# Substitutions in a nanobody against the GdmH transporter

The starting design was a 120-residue nanobody modelled against the GdmH transporter, or possibly one domain of it.

Target sequence: MKLRTGVAVAAVVALGWGEWLNRRWSGVLVRPGEGGSEAVVVLGYRNTGTTANLVNRWRVRAGLRSVSAGDGRATRVIFTGGATGAGASEARLMAGHARSVLGFDGTVLLEEESRTTWENVTNVIPLIEDADRIKIVSQPAHALKARAYLRRQRPDLAERLVPAADYRFGEWLLLKPLLALYGLWTLRRLHHDERRA

Starting design: EVQLVESGGGLVQPGGSLRLSCAASGFTFRYGKASWVRQAPGKGLEWIGRISTAGRTKYNPSLKSLVTISRDNSKNTLYLQMNSLRAEDTATYYCATDGLYVDGKDKLYWGQGTTVTVSS

Computed backbone of the complex, before any changes:
């Protein structure tokens, strides 16, 4: 009886903690912004198959739901990520999913050379530097890492970062505590690296 | 109107060097990959190389030591530097760009070409 109650309470606390941290990260290094042109950058995940995998399909959906309503044609969506092997790049696989499966008919640009998050940010700069509003889409911790990298590489562009729809309450609910742990580890290393700059 | 306009062609002596330019207008040049292709008289198209949106180049292996592709996104211009030119390099040189999807379709733009003649 008491052991079952303690496990249930610990589970609820862990789930709540996972949701809270991921929500918090989605709001860091962004500010409200309206009007003008929009760039939505969708970060790729390692993909060894010939079609977008589960994670990349989710990232495409998160990217497309981040496009501002009623202005989707003025928005450019950038898929970024290179190839793991001899196959198509992560960017191209995500674009294929967006167009062929989800029917997205807006402007899509591809960045197909990057192998790291740092490179994703560096290599998309030519594609985003004339946009008035910039959204970066991935899991919340990963997207925050990319926003921090943009601030380091181009502080002027980082001032144009606005919230994306990368966080949604209850999405990946059971995985959010693990994502929070991974995010703490990843972002702790990021904080250390920024101090050495 | 979308345009790609090549320039810098002409007559050059064997062993000489030449720099071709491709000026883009009517679209945002930096959003797409850019390529150089040539066609010798009476022959098919030969791919020379491309430069990605991030600035990475890839070349036809048979031409790699002779050519350099670069881009200047602030001027919407693509460049082809050719060195140690030979008579077989006589061709019409075209630039092209792709990798931009509009209305659900890939867009490929081509220029009109500039002629390079390598002769004594």
């Amino acid at each position: 009886m008491k052991l079952r109650t303690g496990v249930a309470v610990a589970a609820v606390v862990a789930l709540g903690w996972g949701e809270w941290l991921n929500r918090r990260w989605s709001g860091v290094l962004v500010r409200p912004g309206e009007g003008g042109s929009e760039a939505v950058v969708v970060l790729g995940y390692r993909n060894t198959g010939t079609t977008a995998n589960l994670v990349n399909r989710w990232r495409v959906r998160a990217g497309l739901r981040s496009v501002s309503a009623g202005d989707g044609r003025a928005t450019r969506v950038i898929f970024t990520g290179g190839a793991t092997g001899a196959g198509a790049s992560e960017a191209r696989l995500m674009a294929g999913h967006a167009r062929s499966v989800l029917g997205f008919d807006g402007t899509v640009l591809l960045e197909e050379e990057s192998r790291t998050t740092w490179e994703n940010v560096t290599n998309v700069i030519p594609l985003i530097e004339d946009a008035d509003r910039i959204k970066i889409v991935s899991q919340p911790a990963h997207a925050l890492k990319a926003r921090a990298y943009l601030r380091r590489q181009r502080p002027d562009l980082a001032e144009r970062l606005v919230p994306a729809a990368d966080y949604r309450f209850g999405e990946w609910l059971l995985l959010k505590p693990l994502l929070a742990l991974y995010g703490l580890w990843t972002l702790r290393r990021l904080h250390h690296d920024e101090r050495r700059a | 109107e979308v345009q790609l306009v090549e320039s810098g062609g002409g007559l050059v002596q064997p062993g000489g060097s030449l720099r071709l330019s491709c000026a883009a207008s009517g679209f945002t040049f930096r959003y797409g990959k850019a390529s150089w292709v040539r066609q010798a008289p009476g022959k098919g198209l030969e791919w020379i190389g491309r430069i990605s949106t991030a600035g990475r180049t890839k070349y036809n292996p048979s031409l790699k030591s002779l050519v350099t592709i670069s881009r200047d996104n602030s001027k919407n211009t693509l460049y082809l530097q050719m060195n140690s030119l030979r008579a077989e390099d006589t061709a019409t040189y075209y630039c092209a760009t792709d990798g931009l999807y509009v209305d659900g379709k890939d867009k490929l733009y081509w220029g009109q070409g500039t002629t390079v003649t390598v002769s004594s």

Every structure and binding outcome described here was computed, not measured. Numbering runs sequentially along each chain and follows no antibody scheme.

The nanobody sat across a target strand, Thr107 to Glu111, and the helices and loops around it. In CDR1, Tyr31 lay against target Arg76, Leu109 and Leu127, while Arg30 and Lys33 paired with target Asp130 and Glu112. CDR2 placed Thr53 against target Leu127 and directed Arg50 and Arg56 at target Glu113. In CDR3, Tyr101 hydrogen-bonded to target Val108, backbone to backbone.

Each design was compared with the best one so far, called the parent sequence.

## Design 1: p.Ser52Arg/p.Arg56His

Both CDR2 residues had met target Glu113, Ser52 by resting against it and Arg56 through a salt bridge. In summary, the prediction was a large setback.

No reliable binding mode emerged. Histidine is shorter than arginine and mostly uncharged, so it probably could not keep the bridge, and Arg52 may have crowded the site.

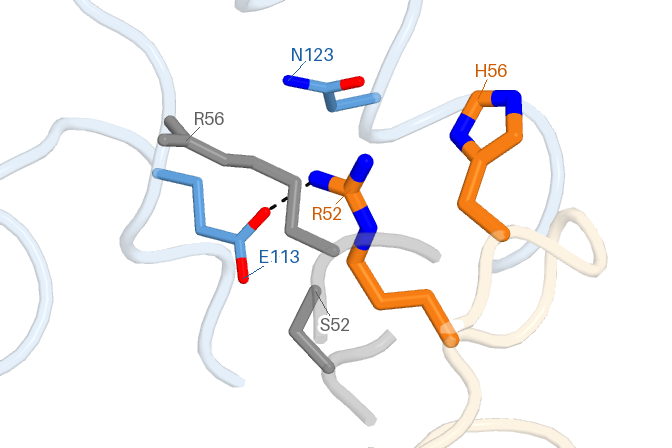
The p.Ser52Arg/p.Arg56His substitutions, with old side chains in gray, new ones in orange, and target Glu113 and Asn123 in blue. Only one of the repeated predictions is pictured each time, with dashes for its possible hydrogen bonds; a bond that most other predictions lack is treated as absent in the text.

## Design 2: p.Tyr31Trp/p.Leu100Ile

Besides its packing, Tyr31 had hydrogen-bonded to target Arg76 and Asp130, while Leu100 in CDR3 only grazed target Leu109. The pair appeared beneficial to predicted binding and entered the parent sequence.

Trp31 gave up the hydrogen bonds but still covered target Arg76, Leu109 and Leu127, and Ile100 settled against that same Leu109. Better nonpolar contact may have outweighed the polar losses, though either substitution could have been responsible.

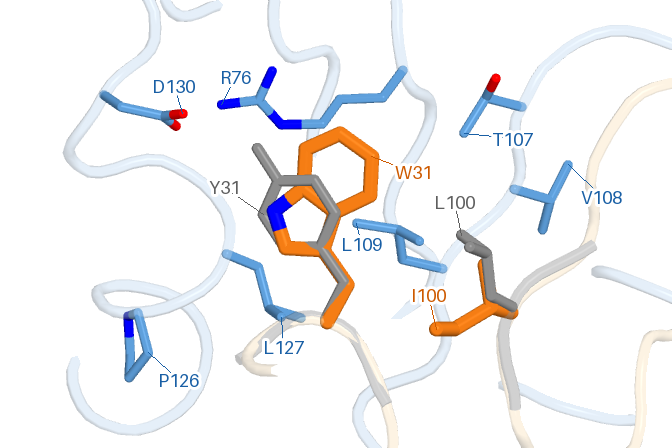
The p.Tyr31Trp/p.Leu100Ile substitutions beside target Arg76, Leu109, Leu127 and Asp130.

## Design 3: p.Trp31Met/p.Thr53Val

Trp31 had covered target Arg76 and Leu109, and shared target Leu127 with Thr53. The call on predicted binding: sharply down.

The nanobody could not be placed with confidence. Flexible methionine may have been a poor substitute for a flat ring, although the lost Thr53 hydroxyl could also have mattered.

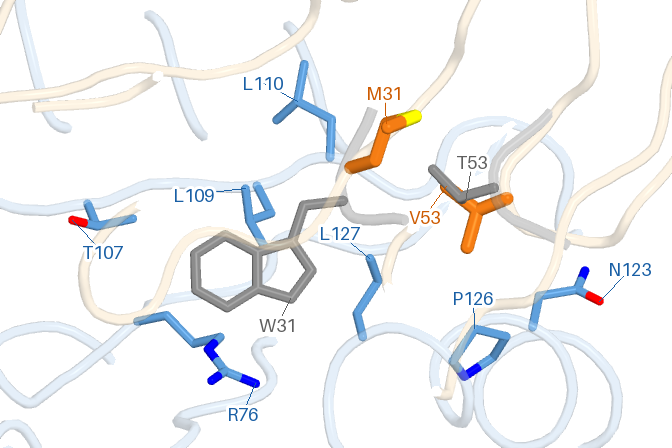
The p.Trp31Met/p.Thr53Val substitutions near target Arg76, Leu109 and Leu127.

## Design 4: p.Arg30Asp/p.Arg56His

Arg30 had engaged target Asp130 and the backbone of target Pro126, and Arg56 had bridged to target Glu113. The computed result was a major setback.

No dependable complex was predicted. The likely problem was electrostatic: both acidic target residues lost an arginine partner, and Asp30 would have put a negative charge near target Asp130.

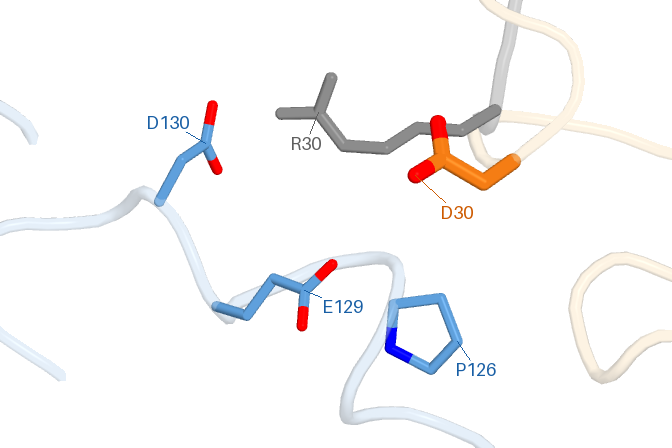
The p.Arg30Asp substitution overlaid on the earlier design's pose, with target Pro126, Glu129 and Asp130.

## Design 5: p.Phe29Leu/p.Leu108Asn

Neither Phe29 in CDR1 nor Leu108 in CDR3 had touched the target consistently. The substitutions appeared helpful to modelled binding, and both were carried forward.

The new residues made no lasting contact either. Elsewhere, binder Asp98 gained a salt bridge to target Arg92, while binder Arg50 lost its bridge to target Glu113 and binder Ile100 eased off target Leu109. The loops may have adjusted indirectly, but the contacts did not clearly explain the gain.

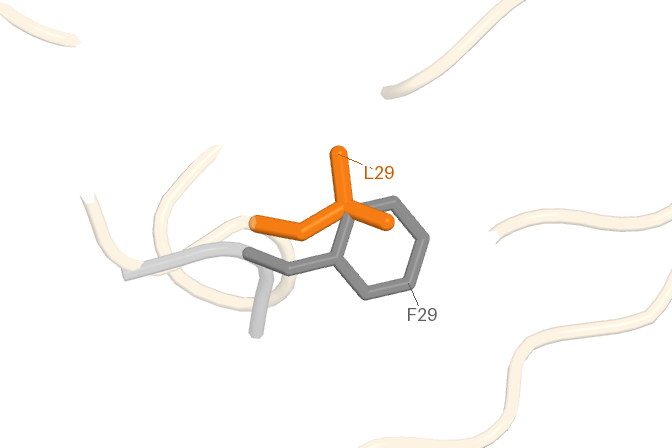
The p.Phe29Leu substitution, with no target residue near enough to draw.

## Design 6: p.Thr53Val/p.Tyr101Leu

Thr53 had rested on target Leu127. Tyr101 had lain against target Arg99, Val108 and Leu110 and hydrogen-bonded to target Arg92. Here the call was that predicted binding went down.

Val53 kept its contact, but Leu101 retained only the packing and backbone bond with target Val108. Losing the tyrosine's reach was the likelier cause, though it was not isolated. Renewed contacts from binder Arg50 and Ile100 did not compensate.

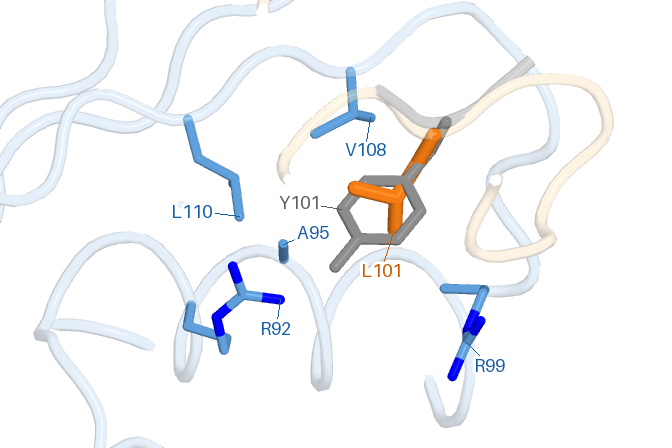
The p.Tyr101Leu substitution among target Arg92, Arg99, Val108 and Leu110.

## Design 7: p.Thr53Asn/p.Ile100Asp

Thr53 had contacted target Leu127, and Ile100 had brushed target Val108 and Leu109. In short, this was a severe predicted setback.

The model gave no trustworthy arrangement. A carboxylate beside nonpolar strand residues would be costly to desolvate, and Asn53 may have added a penalty of its own.

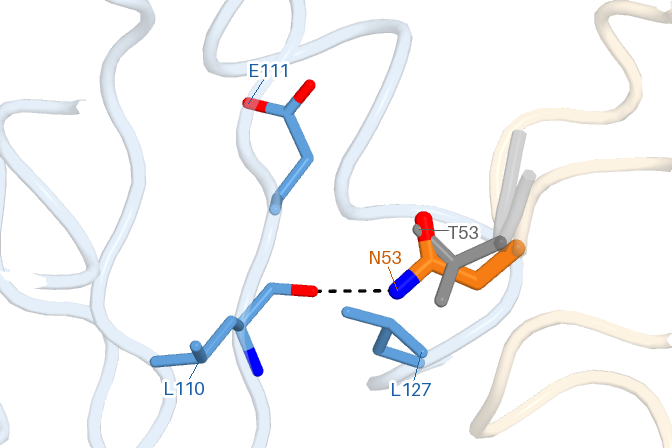
The p.Thr53Asn substitution with target Leu110, Glu111 and Leu127.

## Design 8: p.Lys33Asp/p.Gly104Thr

Lys33 had paired with target Glu112, despite sitting near the positive target Arg92. The backbone of Gly104, in CDR3, had hydrogen-bonded to target Arg99 and Asp105. This pair appeared highly detrimental to predicted binding.

Asp33 now faced target Glu112 with a like charge, and Thr104 touched target Asp105 without the glycine's hydrogen bonds. Repulsion probably hurt, and branched threonine may have resisted a backbone shape that glycine adopts easily.

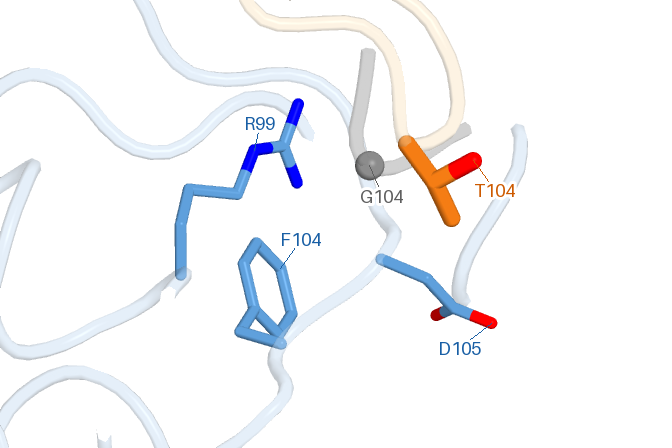
The p.Gly104Thr substitution beside target Arg99, Phe104 and Asp105.

## Design 9: p.Thr53Asn/p.Ile100Gln

In the parent sequence, Thr53 met target Leu127 and Ile100 skimmed the target strand. The computed call: binding was far down.

Asn53 kept its contact and added a hydrogen bond to the backbone of target Leu110, while Gln100 only grazed the target. The nanobody shifted, and its Tyr101 lost hydrogen bonds to target Arg92 and Val108 along with its packing against target Arg99. That loosening of CDR3 plausibly outweighed the new bond.

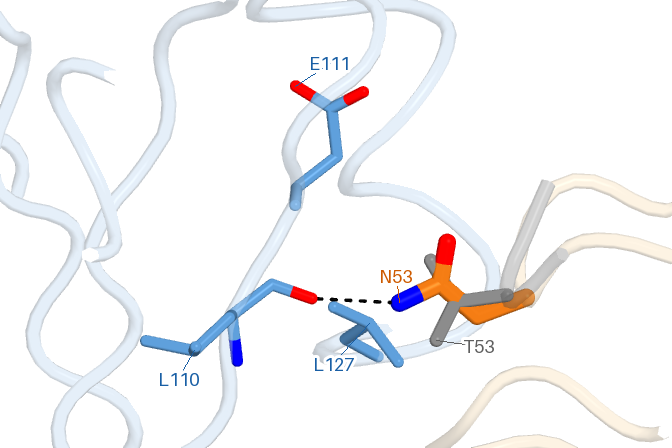
Target Leu110, Glu111 and Leu127 around p.Thr53Asn.

## Design 10: p.Thr53Asn/p.Asp98Glu/p.Ile100Leu

Asp98 in CDR3 had bridged to target Arg92, with Thr53 on target Leu127 and Ile100 lightly against the strand. Taken together, the substitutions were a large predicted setback.

Asn53 again bonded to the backbone of target Leu110, Leu100 made only glancing contact, and Glu98 held no stable partner. The missing salt bridge may have contributed, as may a poor fit of Asn53.

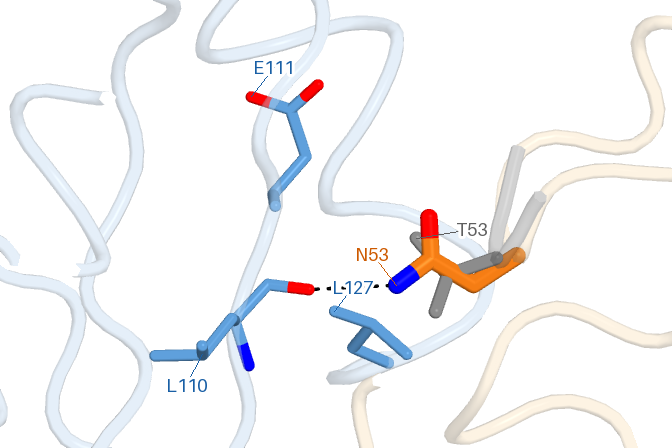
The p.Thr53Asn site, shown with target Leu110, Glu111 and Leu127.

## Design 11: p.Arg30Ser/p.Thr53Asn

Arg30 had held target Asp130 and Pro126, and Thr53 had leaned on target Leu127. The combination appeared detrimental to modelled binding.

Ser30 lost both interactions and scarcely reached target Leu127. Asn53 formed its bond to target Leu110, and binder Arg50 and Ile100 regained contacts, but these apparently could not offset the missing arginine or any cost of the asparagine.

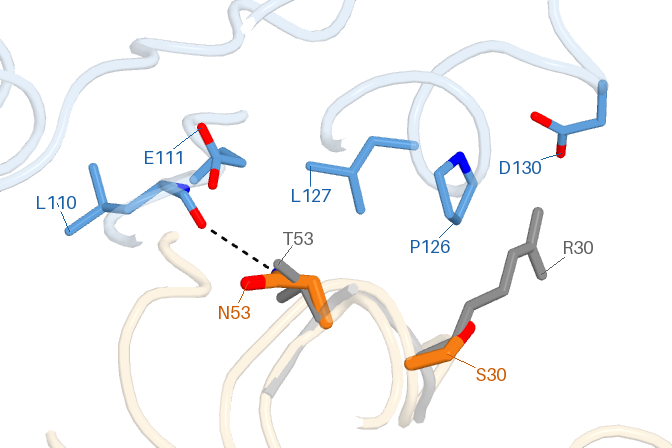
The p.Arg30Ser/p.Thr53Asn substitutions near target Leu110, Pro126, Leu127 and Asp130.

## Design 12: p.Trp31Glu/p.Arg56Tyr

Trp31 had lain over target Arg76 and Leu109, while Arg56 bridged to target Glu113 and hydrogen-bonded to target Asn123. The call here: predicted binding fell steeply.

No convincing placement was found. Glutamate might have paired with target Arg76, but it offers little to a leucine, and tyrosine cannot replace arginine's charge. Either loss could account for the result.

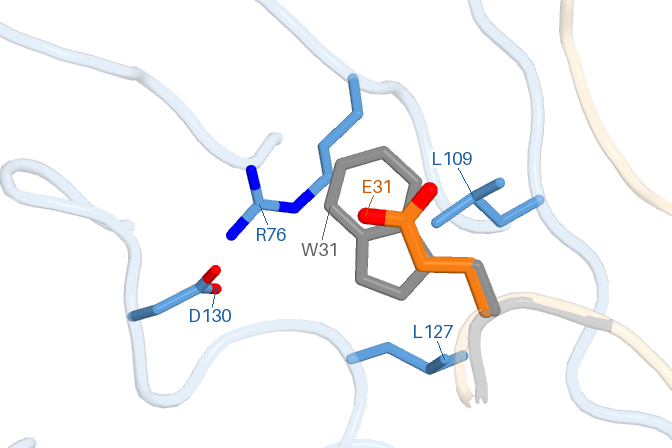
The p.Trp31Glu substitution superimposed on the earlier design's pose, with target Arg76, Leu109, Leu127 and Asp130.

## Design 13: p.Thr53Asn/p.Ile100Ser

Thr53 had sat against target Leu127, with Ile100 at the fringe of target Val108 and Leu109. The prediction amounted to a heavy setback.

Asn53 bonded to target Leu110 as before, but Ser100 had no persistent contact. Binder Tyr101 and Gly104 lost their hydrogen bonds to target Arg92 and Arg99, respectively. As in design 9, this suggested that a nonpolar residue at binder position 100 helped to seat CDR3.

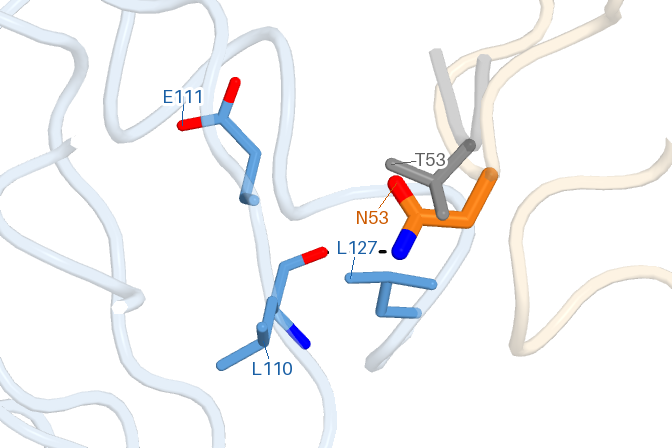
The p.Thr53Asn substitution next to target Leu110, Glu111 and Leu127.

## Design 14: p.Thr53Asn/p.Ala54Gly/p.Ile100Asn

In CDR2, Thr53 and Ala54 had touched target Leu127 and Asn123, while Ile100 just reached the strand. The trio appeared very damaging to predicted binding.

The binding mode was too uncertain to interpret. Glycine removed a contacting methyl group and probably loosened CDR2, while Asn100 put another polar group by the nonpolar strand residues.

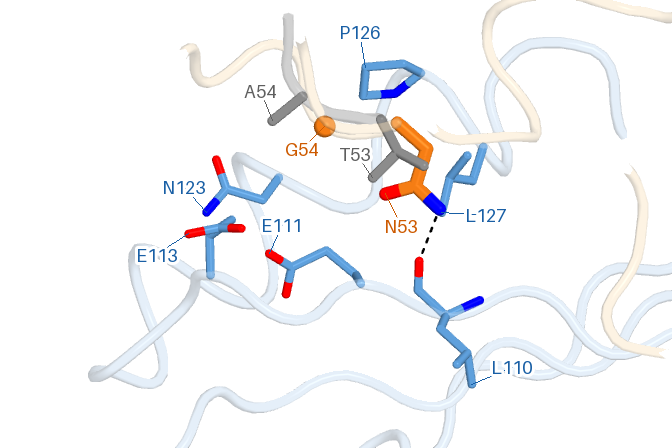
The p.Thr53Asn/p.Ala54Gly substitutions near target Leu110, Asn123 and Leu127.

## Design 15: p.Trp31Tyr/p.Tyr101Asn/p.Gly104Tyr

Trp31 had covered target Arg76 and Leu109, Tyr101 had spanned the target's helix and strand, and Gly104 had bonded to target Arg99 and Asp105. The modelled call: binding was down.

Tyr31 recovered its original hydrogen bonds. Asn101, however, kept only the backbone bond to target Val108, and Tyr104 merely brushed target Arg99 and Ser100. The thinner CDR3 interface was a likely cause.

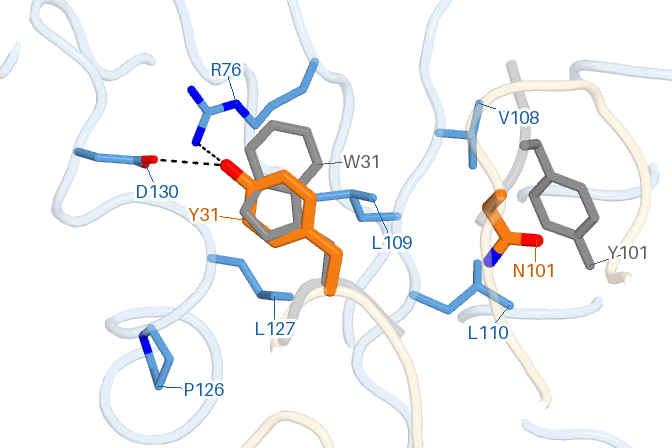
The p.Trp31Tyr/p.Tyr101Asn substitutions with target Arg76, Val108, Leu109 and Asp130.

## Design 16: p.Asp98Glu/p.Ile100Leu/p.Lys107Met

Within CDR3, Asp98 had paired with target Arg92, Ile100 had grazed the strand, and Lys107 had made no consistent contact. In summary, this was a predicted improvement, and it became the parent sequence.

Glu98 kept the salt bridge, Leu100 nestled against target Leu109, and Met107 had no stable target partner. Binder Asp103 and Gly104 added backbone hydrogen bonds to target Thr107 and Gly106, although binder Tyr101 lost its contacts with target Arg92 and Leu110. Closer backbone pairing may explain the gain.

Design 10 had shared Glu98 and Leu100 yet fared far worse, which pointed to a cost from Asn53, a benefit from Met107, or both.

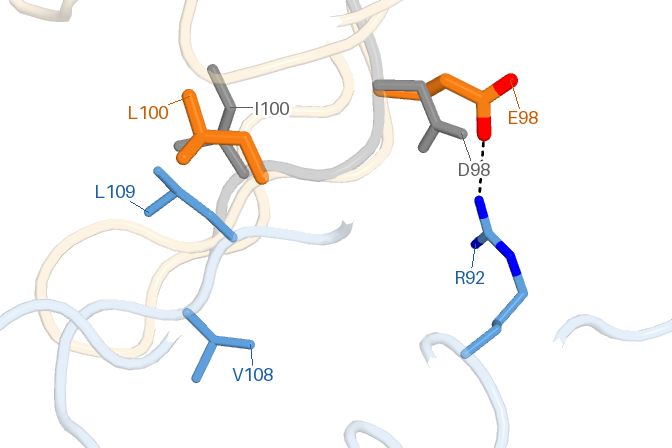
The p.Asp98Glu/p.Ile100Leu substitutions beside target Arg92, Val108 and Leu109.

## The resulting sequence

Design 16 was the best overall, with predicted binding far better than the start. It carried p.Phe29Leu/p.Tyr31Trp/p.Asp98Glu/p.Lys107Met/p.Leu108Asn, position 100 having returned to leucine.

Final design: EVQLVESGGGLVQPGGSLRLSCAASGFTLRWGKASWVRQAPGKGLEWIGRISTAGRTKYNPSLKSLVTISRDNSKNTLYLQMNSLRAEDTATYYCATEGLYVDGKDMNYWGQGTTVTVSS

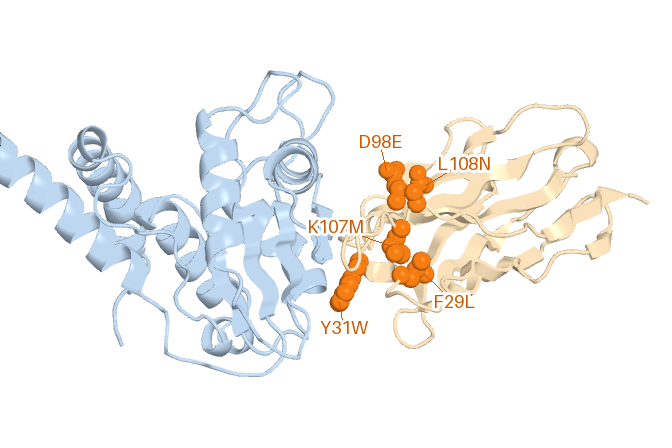
The whole final complex, with the target in pale blue, the binder in pale orange, and side chains that differ from the start as orange spheres.

## What this target wants from a binder

Substitutions always came in groups, so preferences at single positions are inferences.

The predictions favored complementary charges: binder Arg30 for target Asp130, binder Lys33 for target Glu112, binder Arg50 and Arg56 for target Glu113, and an acidic binder residue 98 for target Arg92.

Over the target's Leu109 and Leu127 patch, they favored an aromatic at binder position 31 (tryptophan in the best designs), threonine at 53, and leucine or isoleucine at 100. Small Ser52 and Ala54 completed the CDR2 surface. In CDR3, Tyr101 supplied a ring against target Arg99 and Val108, and Gly104 allowed backbone pairing with the target loop.

The predictions disfavored designs that removed or reversed the positive charges at binder positions 30, 33 and 56, dropped the rings at 31 or 101, made 100 polar, or enlarged 52 or 104. Every design with Asn53 also ranked lower, even when it gained a hydrogen bond, so an added contact was not enough to signal better predicted binding.